# Side-chain changes in a minibinder against an archaeal Nmd3 domain protein

The starting design was a helical minibinder of 65 residues, modelled against a lysine-rich patch on the Nmd3 N-terminal domain-containing protein from a Candidatus Woesearchaeota archaeon.

Target sequence: MEQYNRDTNQYFEGILQLRNPNGIVIDFINKQVANKGGVFISKRVKVINGLDLYFSSQKFLQNLGRKLQKVFGGELKISKKLFTKKRMTSRLVYRINVLFRLPTVKKGDTVRIRGEDFEILGMGRKVIGRSKETGKKEVLEYEELP

Starting binder: MSEEEREFYEKLAGLSPEVQRIVTSAINRLANGEISLKQAERIKLDAVEDDEALEAFLVYADTLQ

This is the structural model for those sequences.
Amino acid sequence: MEQYNRDTNQYFEGILQLRNPNGIVIDFINKQVANKGGVFISKRVKVINGLDLYFSSQKFLQNLGRKLQKVFGGELKISKKLFTKKRMTSRLVYRINVLFRLPTVKKGDTVRIRGEDFEILGMGRKVIGRSKETGKKEVLEYEELP
Amino acid sequence: MSEEEREFYEKLAGLSPEVQRIVTSAINRLANGEISLKQAERIKLDAVEDDEALEAFLVYADTLQ
Repeated sequence: MEQYNRDTNQYFEGILQLRNPNGIVIDFINKQVANKGGVFISKRVKVINGLDLYFSSQKFLQNLGRKLQKVFGGELKISKKLFTKKRMTSRLVYRINVLFRLPTVKKGDTVRIRGEDFEILGMGRKVIGRSKETGKKEVLEYEELP
Repeated sequence: MSEEEREFYEKLAGLSPEVQRIVTSAINRLANGEISLKQAERIKLDAVEDDEALEAFLVYADTLQ
């Protein structure tokens, strides 16, 4: 059995770039981490309009990002980024970057997209709107929202 | 069975039989390569009045690409 002392204050496998957060979302994230066990946030960095949270687990962070979108709605982008190269093995070490941006609009709002007005009917893993010109439902993208 | 597939069939069961048939046909045709994702998204979305069920359909359809 190997014994290993790890400096948990510096260890991370990914970064959550949380944008336009509110207290409810932050509390949700903290509860998710607490309930999981064995996962921690090693560093919290305040940035313009948000927080960068450094997570000890890539898998947990990816699942958290998907859960945040499902529960709250918002833009979700997951990318893998080269972090460093291990000197002795020439192995590449990757970290993930998870962007989650809370929307500035809500269900029931009207937004103008491509010159057309849409009522937002739902925002979760998908954005569903209804065109005010045609009355028909359409799939919208989070990136198209103001 | 994936979470997306399970959620879709759970929501599907709450829809009218006619709507179930429309949505199931779209999923099968998409999975078989008979239609594109955009075509599946244009098939009678207004017939699905339950927006949570509609979301589950769209999410599951994405996984079939």

The binder's fourth helix lay across the target's strand residues Leu121, Ile128 and Val139 and the loop carrying Arg125 and Lys126. Its first helix reached target Lys70 and Arg125, while the end of its third helix and the following loop met target Lys137.

All structures and effects here came from computation, not from experiment. Each step changed the best design so far, called the parent.

## Step 1: E49L

Given E49L, the variant was expected to fall short of the parent in binding the target. Binder Glu49 sat in a loop and only grazed target Lys137, yet the leucine variant could not be placed reliably. The acid may have offered a longer-range attraction to this basic patch that leucine could not.

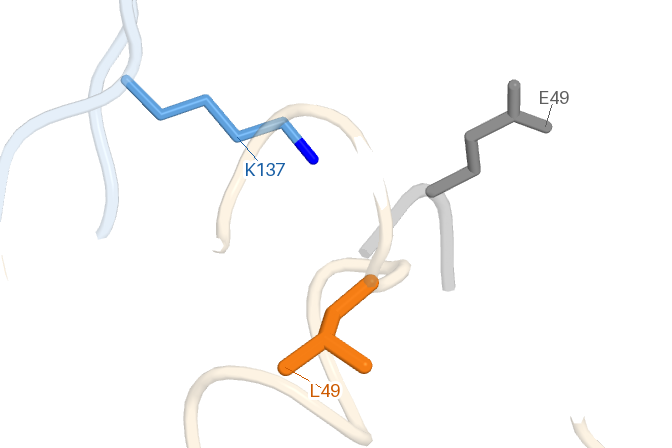
E49L laid onto the parent's pose near target Lys137, with the old side chain gray, the new one orange and the target's residues blue. Only one of the repeated predictions is pictured each time, with dashes for its possible hydrogen bonds; the text follows the consensus of the predictions, so the two can differ.

## Step 2: D62N

With D62N introduced, predicted affinity fell. Asp62, on the binder's fourth helix, had formed a salt bridge with target Lys126, and with asparagine no dependable binding mode emerged. Since the amide is nearly the same size as the acid, the missing charge was the likely cause.

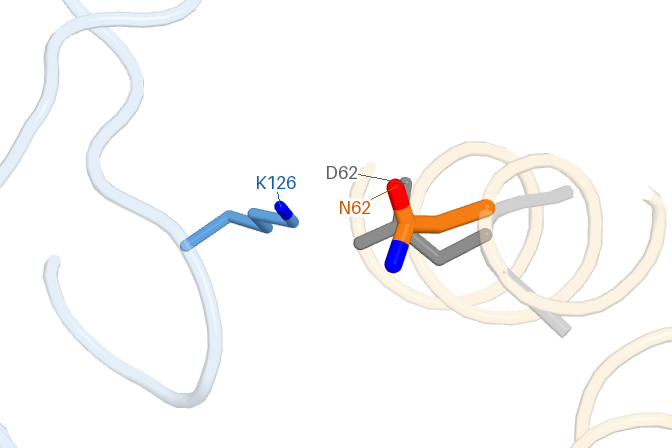
D62N beside target Lys126.

## Step 3: E7K

E7K weakened the modelled affinity. From the binder's first helix, Glu7 had made salt bridges with target Lys70 and Arg125. The variant's position on the target was uncertain, plausibly because lysine brought a positive charge up against groups that were already positive.

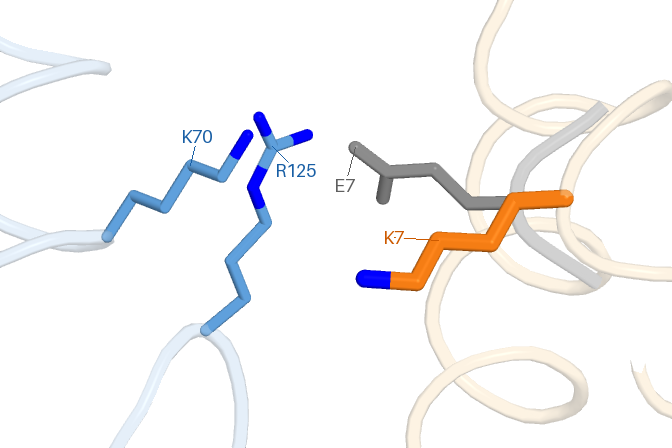
E7K with target Lys70 and Arg125.

## Step 4: E55L

E55L was predicted to be a roughly affinity-neutral change. Glu55, on the binder's fourth helix, had hydrogen-bonded to the backbone of target Arg125 and Lys126 and rested against Lys126. Leucine instead nestled against target Gly122, Lys126 and Ile128.

Elsewhere, binder Asp62 gained packing with target Lys126, while binder Glu7 lost its salt bridge to target Arg125. New nonpolar contact seemingly offset the lost polar bonds, and the parent kept Glu55.

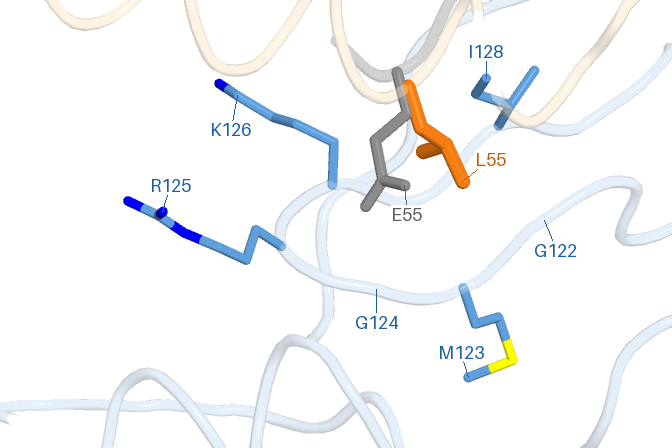
E55L among target residues Gly122 through Lys126 and Ile128.

## Step 5: L58N

The computed verdict on L58N was reduced binding. Leu58, on the binder's fourth helix, had lain against target Lys126, Ile128 and Val139. The asparagine variant found no convincing fit. A short, polar amide was probably a poor match for these hydrocarbon surfaces, which offer little to replace its hydrogen bonds with water.

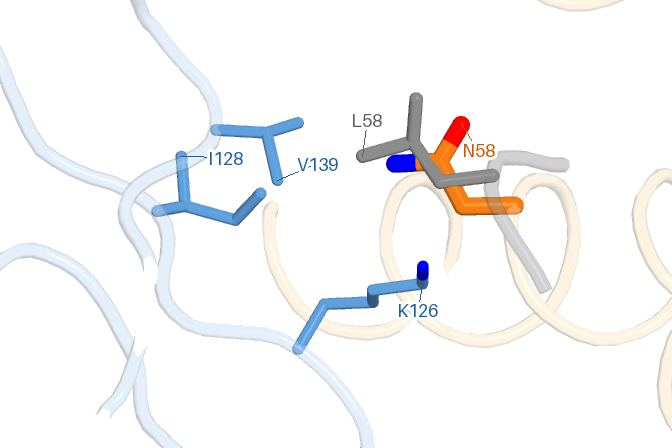
L58N facing target Lys126, Ile128 and Val139.

## Step 6: D46F

The predicted outcome of D46F for target engagement was a loss. Asp46, on the binder's third helix, had hydrogen-bonded to the backbone of target Lys137. Phenylalanine's side chain cannot make that bond and is much bulkier, either of which might explain why the complex became poorly defined.

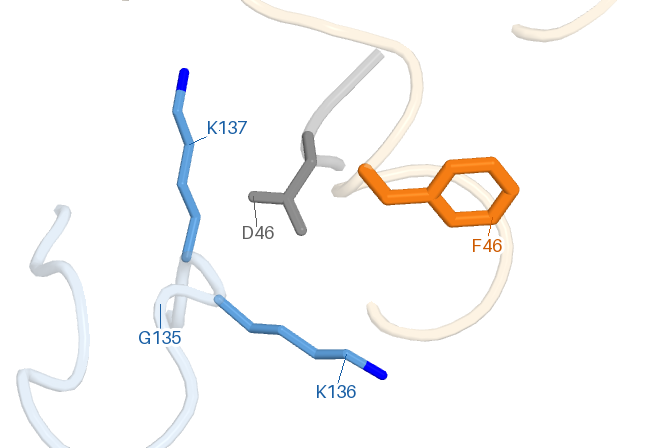
D46F laid onto the parent's pose beside target Gly135, Lys136 and Lys137.

## Step 7: L45Q

The L45Q variant was expected to bind less well than the parent. Leu45, on the binder's third helix, made only glancing contact with target Lys137, but glutamine left the docking uncertain. So light a contact did not explain the result, although a polar group may have been unwelcome there.

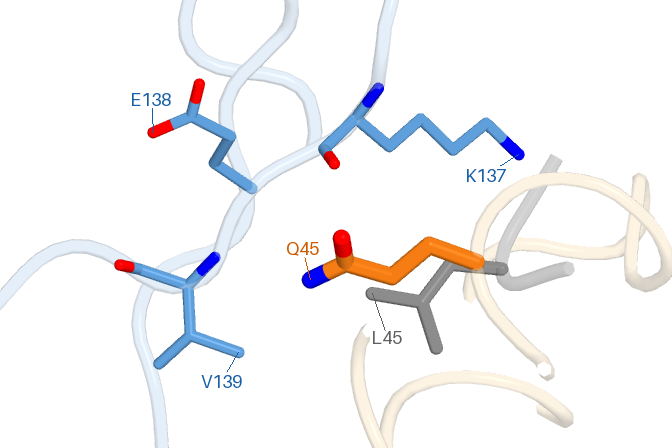
L45Q alongside target Lys137, Glu138 and Val139.

## Step 8: E7Q

With E7Q in place, computed affinity dropped. Glutamine preserved the reach of binder Glu7 but lacked the charge behind its salt bridges to target Lys70 and Arg125, and no trustworthy arrangement was found. Together with E7K, this suggested that the negative charge itself mattered, beyond simply avoiding repulsion.

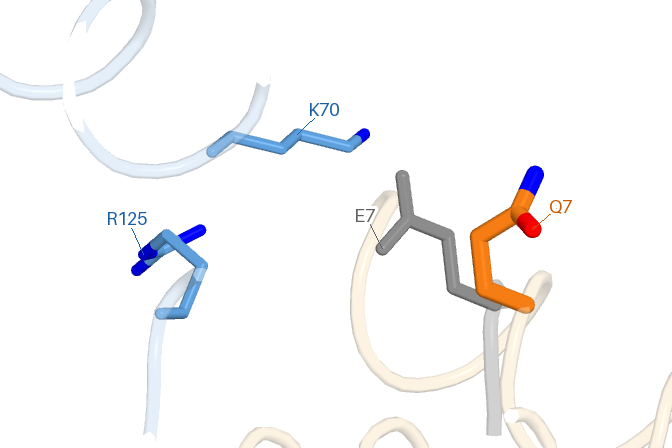
E7Q near target Lys70 and Arg125.

## Step 9: E55Q

E55Q lowered the predicted affinity. Binder Glu55 had hydrogen-bonded to the target backbone at Arg125 and Lys126, and although glutamine can also form hydrogen bonds, the variant did not settle on the target. Since leucine had been tolerated, one reading was that either a charge or nonpolar packing could serve here, and glutamine supplied neither well.

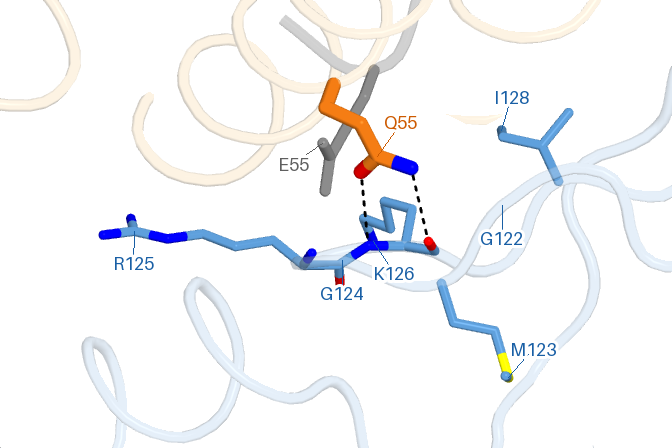
E55Q beside target residues Gly122 through Lys126 and Ile128.

## Step 10: L45V

In the modelled complex, L45V was an affinity-reducing change. Binder Leu45 had only brushed target Lys137, yet valine also left the binding mode unresolved. Being nonpolar was apparently not enough, perhaps because valine is shorter and less suited to a helix. The starting design remained the parent.

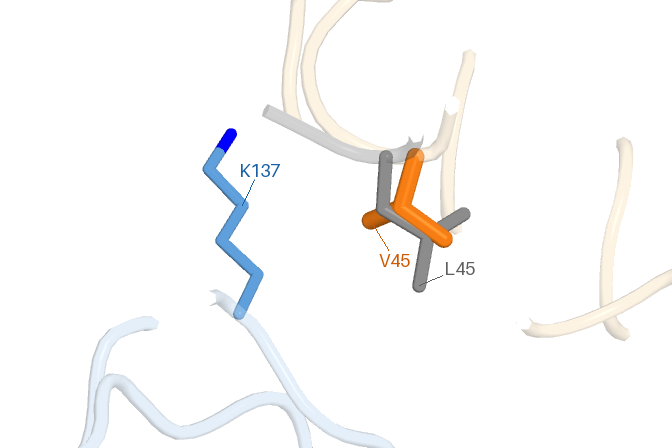
L45V next to target Lys137.

## Step 11: V59E

The predicted verdict on V59E was improved binding. Val59, on the binder's fourth helix, had leaned on target Arg125. Glutamate kept that packing and added salt bridges to target Lys70 and Arg125, a natural pairing for this basic corner.

The rest of the interface shifted too. Binder Arg42 gained a hydrogen bond to the backbone of target Lys137 and a salt bridge with target Glu138, which binder Leu45 now touched. Lost were the salt bridges from binder Glu3 to target Lys70 and from binder Glu7 to target Arg125, along with binder Glu55's hydrogen bond to the target Lys126 backbone. The benefit may therefore have come partly from the third helix. V59E was carried forward.

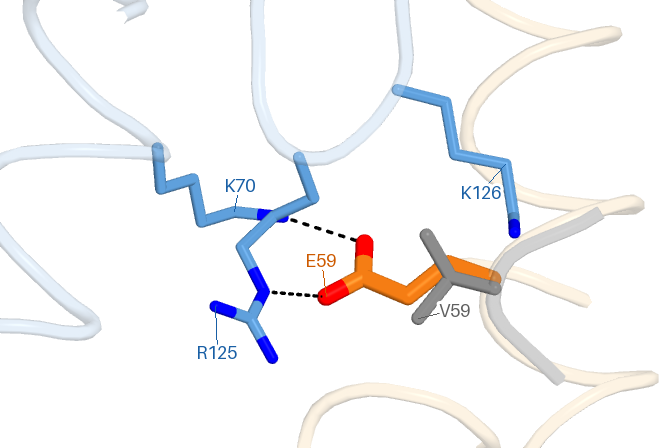
V59E with target Lys70, Arg125 and Lys126.

## Step 12: R42Y

For target engagement, the computed outcome of R42Y was a large loss. Arg42, on the binder's third helix, had bonded to the backbone of target Lys137 and paired with target Glu138. With tyrosine, no credible placement remained. A neutral aromatic ring probably could not replace a flexible, positive side chain at this acidic spot.

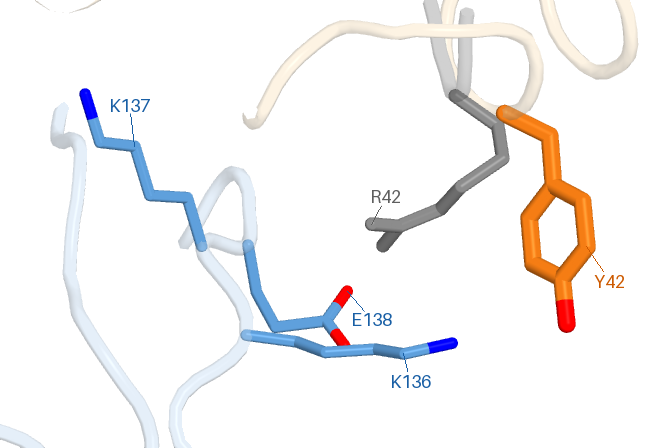
R42Y laid onto the parent's pose near target Lys136, Lys137 and Glu138.

## Step 13: L54I

Given L54I, the variant was expected to trail the parent in binding. Leucine and isoleucine at this position on the binder's fourth helix both packed against target Ile128, so the contacts did not explain the difference. Isoleucine's branching near the backbone may have suited the helix or the local fit less well.

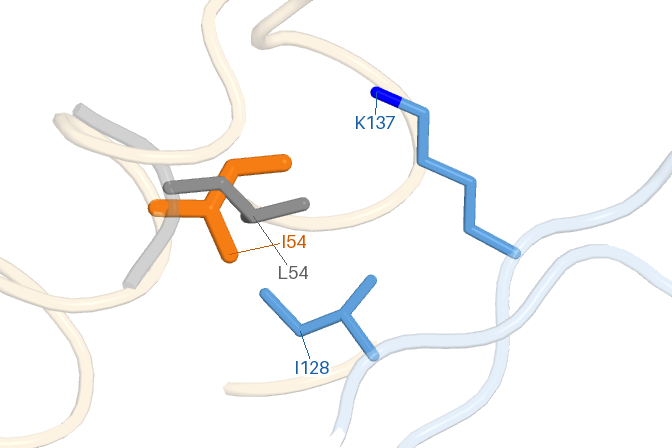
L54I with target Ile128 and Lys137.

## Step 14: E59M

With E59M introduced, predicted affinity fell steeply. Binder Glu59 had formed salt bridges with target Lys70 and Arg125, and the methionine variant could not be positioned with any certainty. A long, flexible, neutral side chain gave up the charge pairing and apparently offered no useful packing in return.

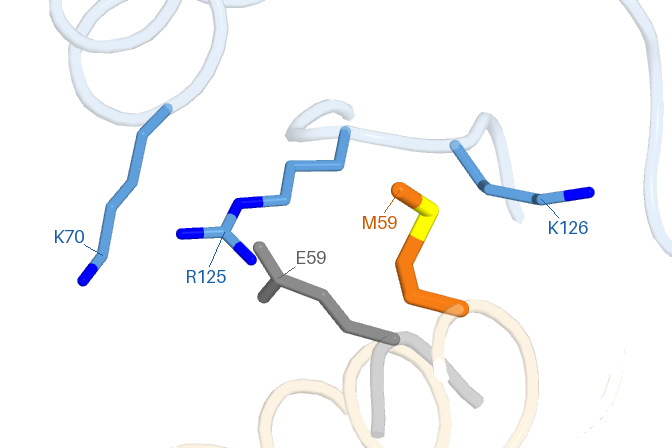
E59M beside target Lys70, Arg125 and Lys126.

## Step 15: K44M

K44M improved the modelled affinity. Neither lysine nor methionine at this position on the binder's third helix kept up contact with the target. Elsewhere, binder Glu41 gained a salt bridge with target Lys126, and binder Leu58 traded packing against target Lys126 for Val139.

The effect was presumably indirect. Methionine may have improved the binder's own packing, or removing a positive charge may have eased the approach to a basic surface. The new parent carried K44M/V59E.

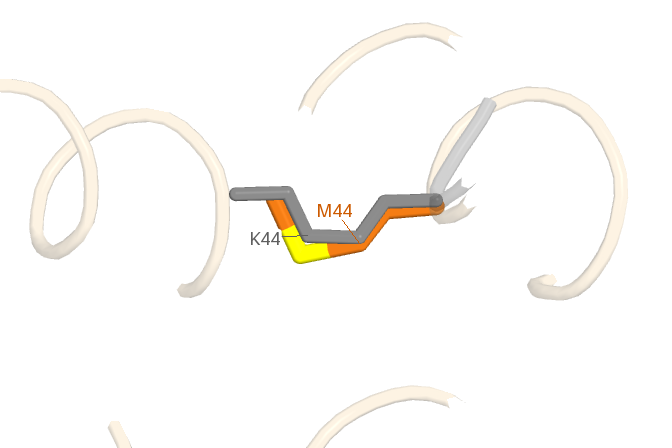
K44M on the binder, with no target residue close enough to be drawn.

## Step 16: E59V

E59V was predicted to be a strongly affinity-enhancing change. In this parent, binder Glu59 had paired with target Lys70 and rested on Arg125, whereas valine packed against target Arg125 and Lys126. The salt bridges from binder Glu3 to target Lys70 and from binder Glu7 to target Arg125 returned. Binder Glu55 gained contact with target Gly124, while binder Glu41 lost its bridge to target Lys126.

This reversed step 11: glutamate had been favored alongside binder Lys44, but valine was favored alongside Met44. Glu59 may have competed with the first helix's acids for the same partners, a cost no longer worth paying once Met44 was present. The variant became the parent, with only K44M retained.

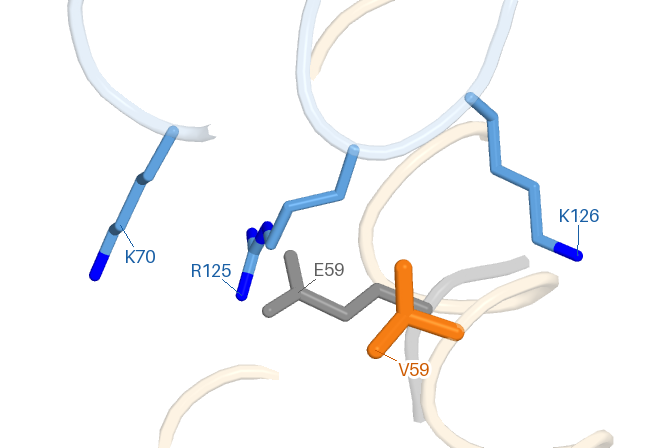
E59V facing target Lys70, Arg125 and Lys126.

## Step 17: L58F

The computed verdict on L58F was greatly reduced binding. Phenylalanine touched the same target residues as binder Leu58 had, namely Lys126, Ile128 and Val139. However, binder Glu7 and Glu55 lost their salt bridges to target Arg125, and binder Val59 lost contact with target Lys126.

Binder Glu41 gained a bridge to target Lys126 and packing against Val139, evidently without making up the difference. The larger ring may have nudged the fourth helix out of its fit with the target loop.

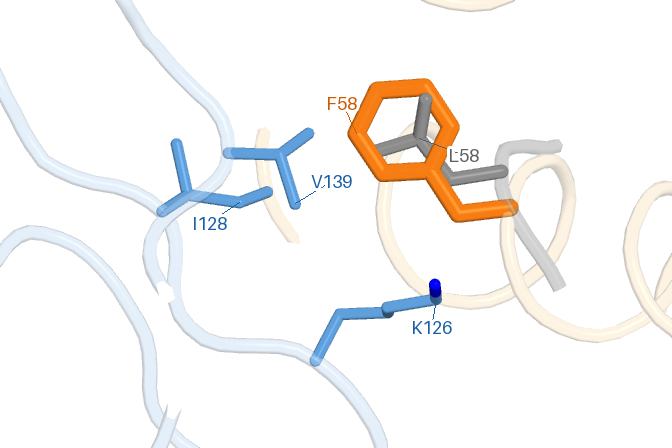
L58F against target Lys126, Ile128 and Val139.

## Step 18: L45Q

The predicted outcome of L45Q on this parent was a large loss in binding. Binder Leu45 now lay along target Lys137, Glu138 and Val139, and glutamine again left no reliable complex. The penalty was greater than in step 7, plausibly because the leucine now had more packing to lose. The parent was kept.

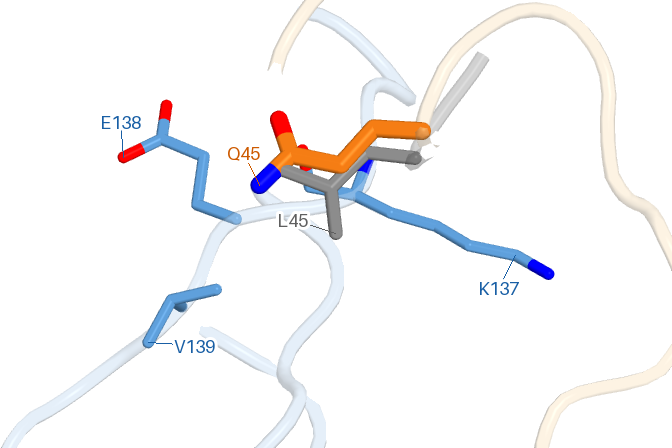
L45Q next to target Lys137, Glu138 and Val139.

## The final design

The best design was the one from step 16: MSEEEREFYEKLAGLSPEVQRIVTSAINRLANGEISLKQAERIMLDAVEDDEALEAFLVYADTLQ

It differed from the start only by K44M, since V59E had been undone. Its modelled interface was a confident one, and its predicted binding was far better than the start's. That comparison isolated the gain to a residue with no lasting target contact of its own.

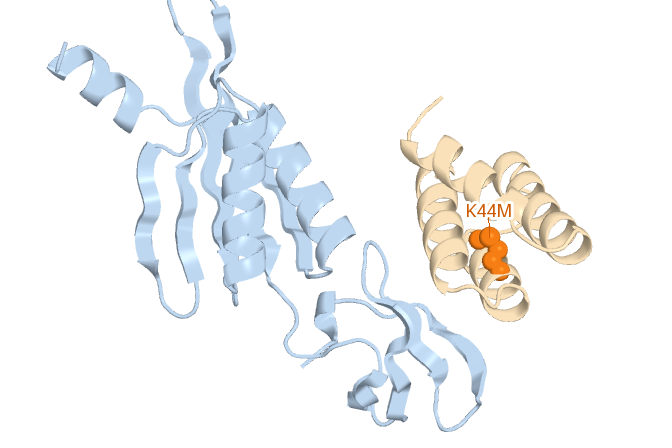
The whole final complex, with the target pale blue, the binder pale orange and the side chain changed by K44M as orange spheres.

## What this target wants from a binder

The predictions favored a leucine-rich center surrounded by complementary charges. Binder Leu45 lay along target Lys137 to Val139, Leu54 met target Ile128, and Leu58 covered target Lys126, Ile128 and Val139. Shape seemed to matter as well as hydrophobicity, since valine at 45, isoleucine at 54 and phenylalanine at 58 all fared worse.

Around that center, binder acids met the target's bases: Glu3 and Glu7 with Lys70, Glu7 and Glu55 with Arg125, Asp51 with Lys137, and Asp62 with Lys126. Binder Arg42 supplied the positive partner for target Glu138, and the backbone of binder Val48 and Glu49 hydrogen-bonded to target Lys137. The predictions preferred methionine to lysine at binder position 44 and, with it, compact valine to glutamate at 59.

The changes they argued against were neutralizing or reversing binder Glu7, neutralizing Asp62, putting amides at 45, 55 or 58, and placing aromatic rings at 42 or 46 or leucine at 49. Among the starting acids tested, only Glu55 tolerated a replacement, and that was leucine, which made packing contacts of its own.